The site on this putative GNAT-family acetyltransferase from Gammaproteobacteria poses a mixed chemical problem. Aromatic and aliphatic side chains lie among charged groups, many of them acidic, so a binder must cover nonpolar surface while leaving those charges paired or in water.

Target sequence: MEIDTNSLNLRDLTKDSFYAVCLLSVKPEQVNHVDSNAISIAEASFSESAWFKGIYLNDIAIGFVMVDVKPNENKYYLWRFMIDAKYQGFGLGKRSIELLLIELKNQFGASKLTTSVVSSENSPLRFYESLGFRLSGSLIDGRERELILSF

Starting minibinder, 90 residues: QRPRRGRTGIKLSGAIRAFRNLLRFFGLYDPATDRELAAVVNDPAALRAFMARQGERLAARTGDEEDLRRFFTFADAFLEVFDELRAEEQ

Backbone model:
């Protein structure tokens, strides 16, 4: 399969497109580390600060990203991020993060994106480090290790 | 051990807006339905029954099983998230 990463784009979800995003799934070994996209969209609906997009190769939904955006506090937290299992291993996660950072800078003037992992779960840590995040040495809420990506 | 949940200030007071928007998304919103939602939103069993009735309304209107699956995909997720938010406030 040949993937053109230049066709990657972030899109708002619509009535007709959201379900394709809800059908996407991570690899079985990742399931315990990522909420379903339906759950994530529900969480966004109860939030005043959720910012989320579908990730597309041209018109094909391949992933989902959600950021908690608090511009008044200069805080941007990567809340959810997934690439469908069929599209993993092609560098699309890294490229999607690059596009995300551009959009956050353009829309909010952001220069730092944080996320976190539960201390006992090493698999998500390695994933975020592969995307360019680095451990800060701090804990969030006393239980999650903070990761930072500066841009 | 569970995937990271958001640390945002998700508030119970936003529940009516969230469910209202879900109903609008599926074309099920009107003032009478909104008043019923407001009356039941703080009663978990009544809210579930209300959402089931909205699914029945959608099915009767369209006859399309895929629309019904789409509705309950969201409705079930919204109810689950709201139940978790209520449990955390306890």

Nothing here is measured: structures and outcomes alike are computed predictions. Each candidate makes its replacements in the binder and is compared with the running best, initially the starting design.

## Candidate 1: Phe19Leu

For Phe19Leu, predicted binding is greatly weakened relative to the running best. Phe19, in binder helix 1, rests against target Phe46. The leucine variant cannot be placed reliably on the target, so its contacts are unknown. The ring may support the interface, the binder's own fold, or both, and it stays.

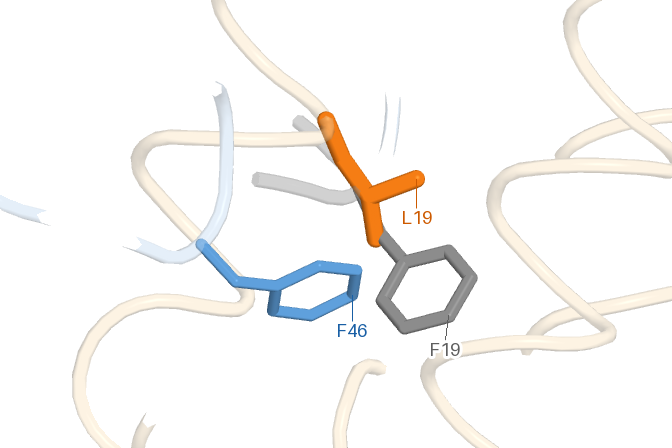
Phe19Leu beside target Phe46, with the old side chain gray, the new one orange and the target blue. The close-ups each come from a single predicted structure, whose polar contacts are dashed; the text follows the consensus of the predictions, so the two can differ.

## Candidate 2: Thr8Pro

Modelled binding with Thr8Pro improves. In the binder's N-terminal loop, threonine touches target Asp68, whereas proline meets both Asp68 and Trp79. Binder Arg7 also gains contact with that tryptophan. Proline restricts the backbone and offers a nonpolar ring, which plausibly settles the loop against the aromatic surface. Pro8 is carried forward.

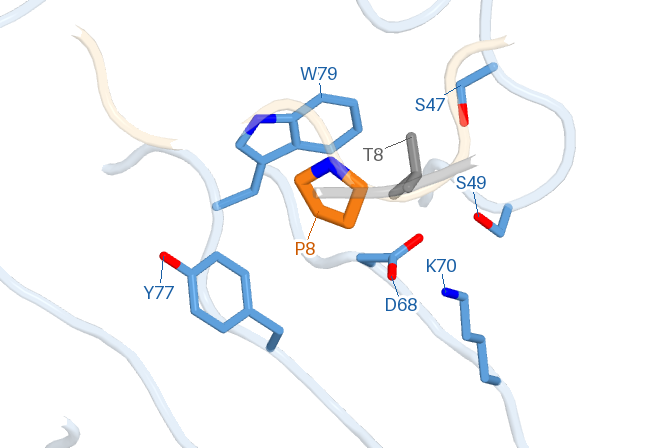
Thr8Pro with nearby target residues, including Asp68, Tyr77 and Trp79.

## Candidate 3: Arg70Thr

With Arg70Thr, the modelled complex seems more tightly bound. Both side chains at this helix 4 position lie against target Tyr19, which gains a contact with binder Glu66 and loses one with Thr73. Binder Phe74 also reaches target Ala38. The shorter side chain may let the helix seat more comfortably, and Thr70 is kept.

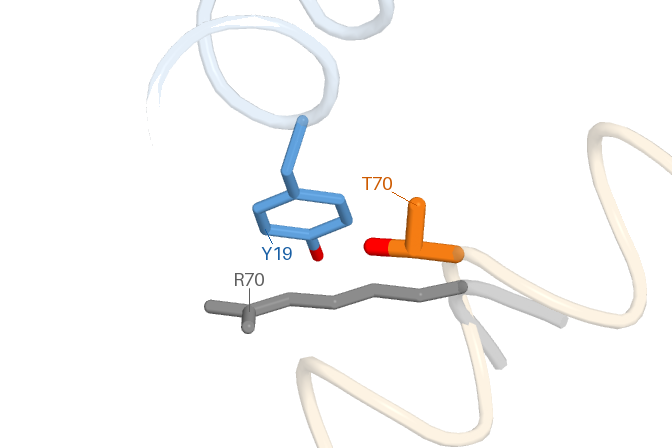
Arg70Thr next to target Tyr19.

## Candidate 4: Ile10Val

The Ile10Val variant's computed affinity is on par with the running best. Valine, one carbon smaller, preserves this loop position's contacts with target Glu43 and Trp79 and adds Phe46. Binder Arg17 loses a hydrogen bond to the backbone of target Ser45, perhaps offsetting the gain. The running best is unchanged.

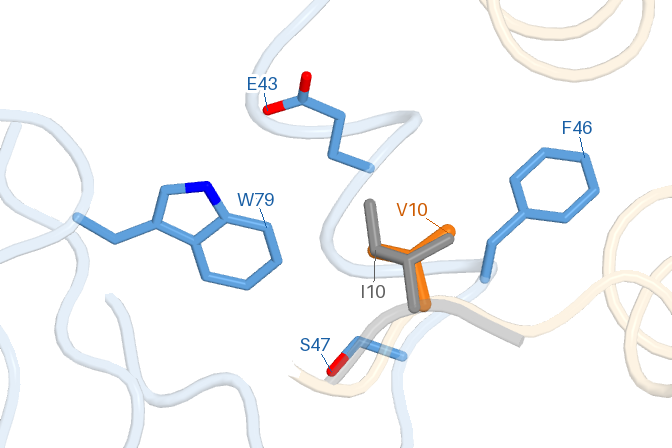
Ile10Val among target Glu43, Phe46, Ser47 and Trp79.

## Candidate 5: Phe26Trp, Thr70Glu and Leu85Phe

The variant combining Phe26Trp, Thr70Glu and Leu85Phe is predicted to be a worse binder than the running best. Neither residue at position 26 touches the target consistently, and Glu70 still meets target Tyr19. In helix 4, Phe85 gives up leucine's contact with target Phe46. Binder Arg5 also loses hydrogen bonds to target Leu78, Thr115 and Ser116. The ring at 85 may fit poorly, but no replacement can be blamed alone, and none is kept.

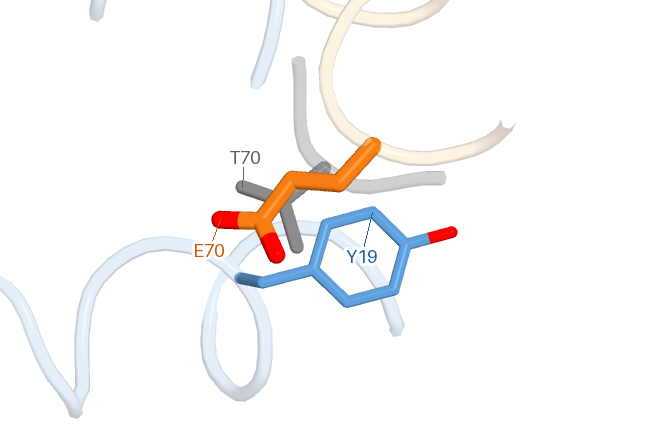
Thr70Glu next to target Tyr19.

## Candidate 6: Gly6Tyr, Phe25Leu and Glu66Gln

For Gly6Tyr, Phe25Leu and Glu66Gln together, predicted binding is greatly improved. In the loop, Tyr6 retains glycine's backbone hydrogen bond to target Glu144 and adds packing against Tyr77, Ile140 and Asp141. Leu25 preserves helix 1 contacts with target Lys15 and Phe18. In helix 4, Gln66 stays against target Tyr19 and gains a hydrogen bond to the Asp16 backbone.

The added ring and the removal of a negative charge near Asp16 may both help, although their shares cannot be separated. The gain comes despite binder Arg5 losing hydrogen bonds and binder Asp67 approaching the similarly charged Asp16. All three replacements are carried forward.

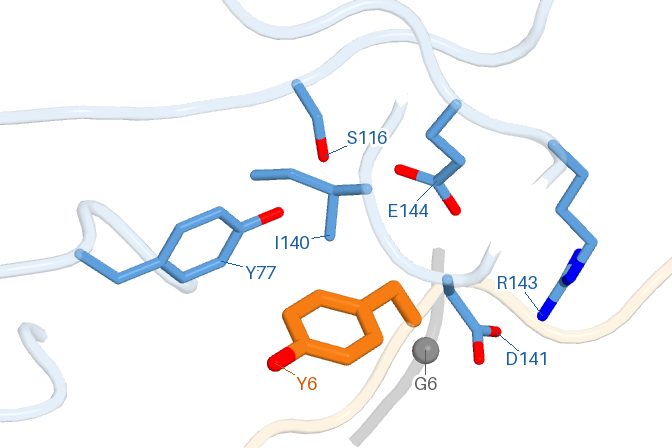
Gly6Tyr with nearby target residues, including Tyr77, Ile140, Asp141 and Glu144.

## Candidate 7: Thr73Lys

Predicted binding with Thr73Lys worsens. Lysine keeps this helix 4 position's contact with target Cys22 and extends to Ala38. However, binder Gln66 loses its hydrogen bond to target Asp16, and binder Arg69 leaves target Tyr19. A long, charged side chain may unsettle the helix on this largely nonpolar patch. Thr73 stays.

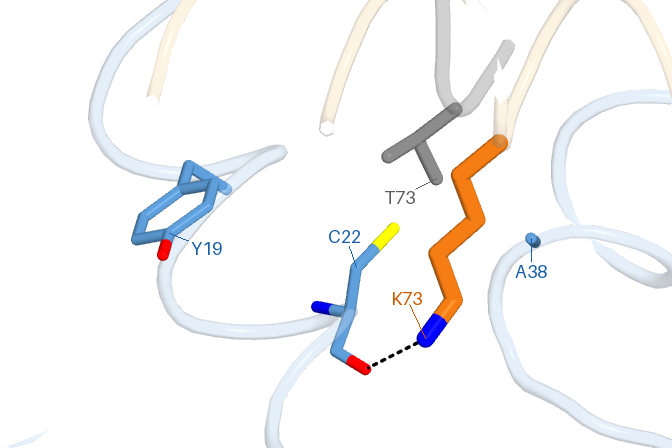
Thr73Lys with target Tyr19, Cys22 and Ala38.

## Candidate 8: Phe19Met

With Phe19Met, the modelled complex seems more loosely bound. Phe19 only grazes target Phe46 here, and methionine has no persistent target contact. Binder Ala15 reaches Phe46, but Arg7 leaves target Trp79 and Arg17 loses its salt bridge to target Glu48. Together with the leucine result, this suggests that the ring helps position neighbouring parts of the binder. Phe19 is retained.

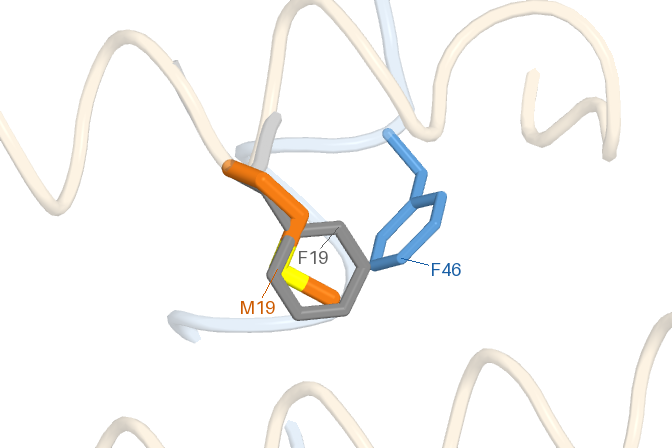
Phe19Met beside target Phe46.

## Candidate 9: Tyr6Phe, Glu80Gln and Val81Ala

Computed affinity with Tyr6Phe, Glu80Gln and Val81Ala declines sharply relative to the running best. Phe6 makes the same contacts as tyrosine, and Gln80 still touches target Ile39. In helix 4, Val81 spans target Ile39, Ala42, Glu43 and Phe46, whereas alanine reaches only Phe46. This lost packing is a plausible cause, although it is not tested alone and binder Gln66 also loses its hydrogen bond. None of the three is kept.

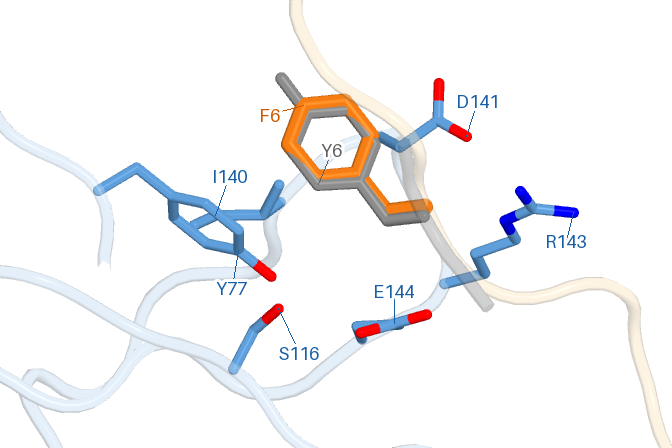
Tyr6Phe with nearby target residues, including Tyr77, Ile140, Asp141 and Glu144.

## Candidate 10: Phe78Leu

The Phe78Leu variant is expected to be a worse binder than the running best. At this helix 4 position, leucine keeps target Ala42 but trades Ser45 for Phe46. Binder Phe74 parts from target Ala38, and the Gln66 hydrogen bond disappears, suggesting that the smaller side chain alters how the helix sits. Phe78 stays.

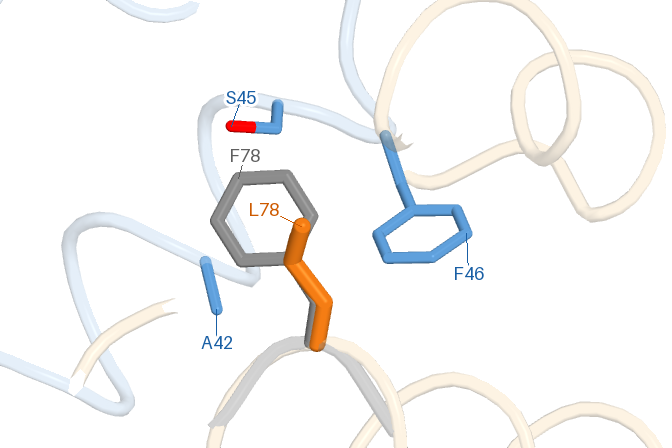
Phe78Leu with target Ala42, Ser45 and Phe46.

## Candidate 11: Phe26Ile

For Phe26Ile, predicted binding is weakened. Phe26, in helix 1, touches target Lys15 in the running best, while isoleucine finds no lasting partner on the target. Binder Ile10 gains target Ser47, but the Gln66 hydrogen bond is lost. The branched side chain may lack the ring's reach, and Phe26 is retained.

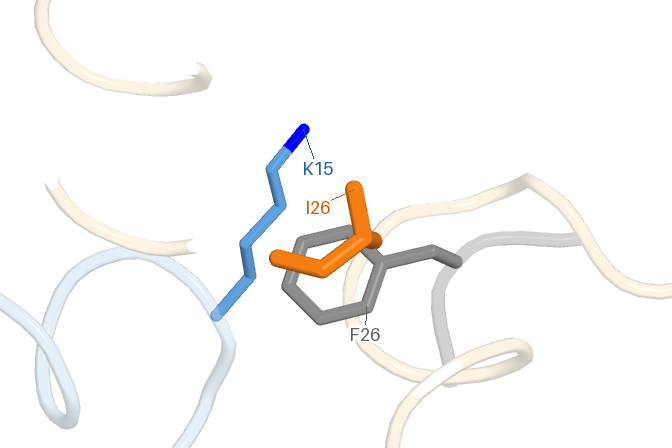
Phe26Ile beside target Lys15.

## Candidate 12: Arg5Asn

Modelled binding with Arg5Asn holds. This loop arginine only brushes target Val118, Arg143 and Glu144, and asparagine stays in similarly faint contact with Val118 and Glu144. Neither side chain appears to contribute much here, and the running best keeps Arg5.

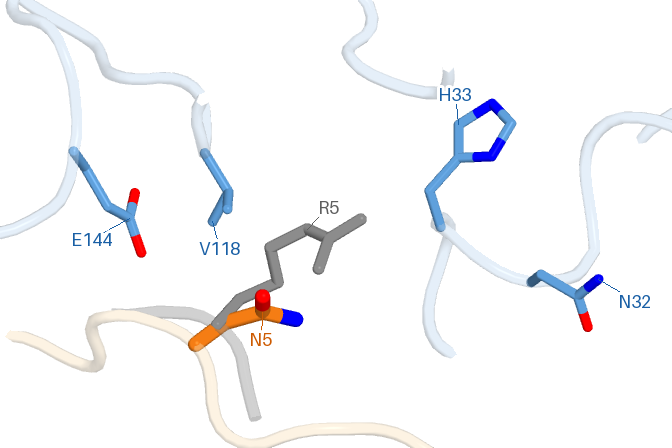
Arg5Asn with target Asn32, His33, Val118 and Glu144.

## Candidate 13: Leu85Thr

With Leu85Thr, the predicted complex seems more loosely bound. The shorter, more polar threonine loses leucine's contact with target Phe46. Binder Phe19 and Phe78 gain contact with that ring, but Arg7 loses its salt bridge to target Glu43 and Gln66 its hydrogen bond. Leucine probably has the length and shape to cover Phe46, and it stays.

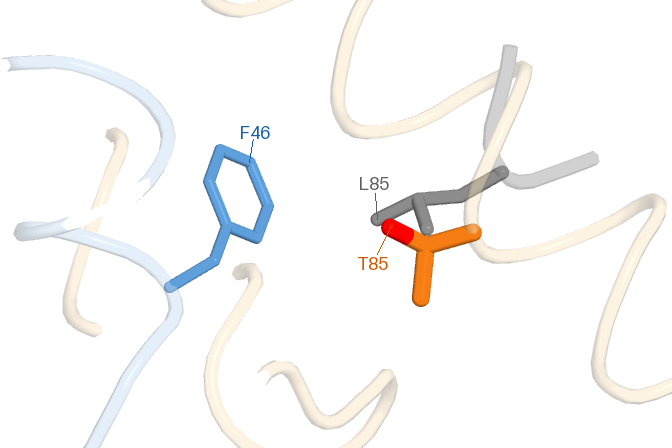
Leu85Thr beside target Phe46.

## Candidate 14: Ile10Val

Computed affinity with Ile10Val improves over the running best. Isoleucine here touches target Glu43 and Phe46. Valine meets Glu43 and Trp79, while binder Ala15 picks up Phe46. The same replacement is neutral in candidate 4, before Tyr6, Leu25 and Gln66 are present, so its benefit may depend on context, though the contacts do not establish why. Val10 is carried forward.

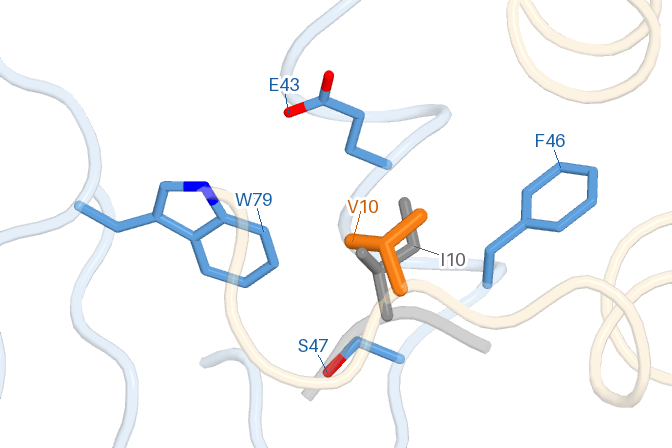
Ile10Val with target Glu43, Phe46, Ser47 and Trp79.

## Candidate 15: Leu25Tyr

The Leu25Tyr variant is predicted to be a worse binder than the running best. Tyrosine keeps the helix 1 contacts with target Lys15 and Phe18 and adds a hydrogen bond to the Lys15 backbone. However, binder Phe26 leaves Lys15, and Gln66 loses its bond to target Asp16. The larger side chain may displace its neighbours, and Leu25 stays.

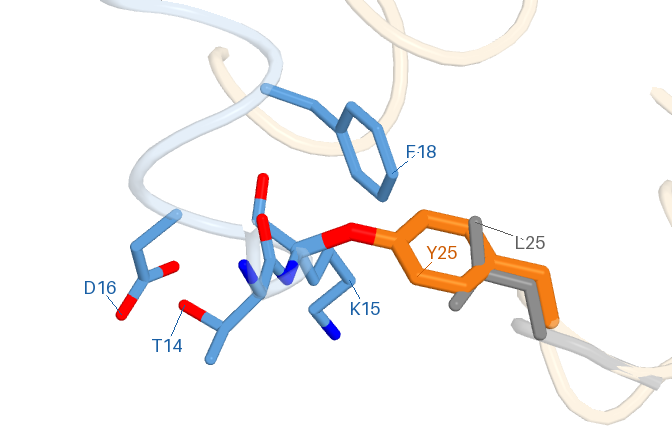
Leu25Tyr with target Thr14, Lys15, Asp16 and Phe18.

## The final design

Candidate 14 is the overall best, with predicted binding far better than that of the start. It carries Gly6Tyr, Thr8Pro, Ile10Val, Phe25Leu, Glu66Gln and Arg70Thr, and its interface is modelled with confidence.

Final sequence: QRPRRYRPGVKLSGAIRAFRNLLRLFGLYDPATDRELAAVVNDPAALRAFMARQGERLAARTGDEQDLRTFFTFADAFLEVFDELRAEEQ

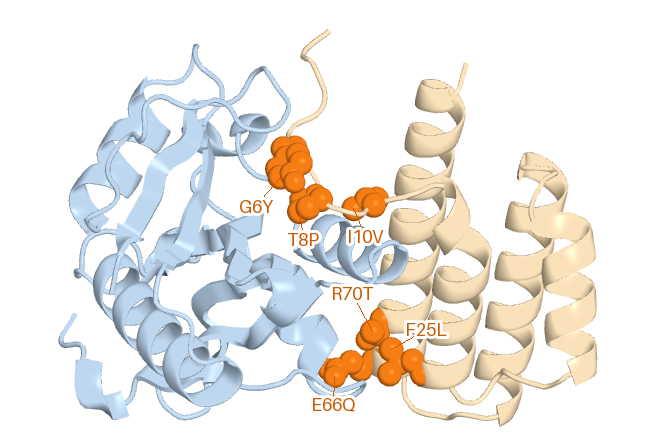
The whole final complex, with the target pale blue, the binder pale orange and side chains that differ from the start as orange spheres.

## What the target wants

The predictions favor broad nonpolar coverage of the target helix running from Ala38 to Phe46. Binder helix 4 supplies it through aromatic Phe74 and Phe78 and aliphatic Ala77, Val81 and Leu85. Earlier in that helix, compact threonines are favored at 70 and 73, and helix 1 fares best with phenylalanine at 19 and 26.

In the binder loop, the models favor Pro8 and Val10 against target Trp79. An aromatic residue at 6, leucine at 25 and a neutral amide at 66 are favored as a set. Salt bridges complete the modelled interface, joining binder Arg7, Arg17 and Asp67 to target Glu43, Glu48 and Lys15, respectively.

The predictions argue against replacing the rings at 19, 26 or 78 with nonaromatic side chains, and against lysine at 73, tyrosine at 25 and threonine at 85. Alanine at 81 and phenylalanine at 85 are suspect, though seen only in combinations. A new local contact is a poor guide by itself, since several lower-ranked candidates gain one while losing the hydrogen bond from binder Gln66 to target Asp16.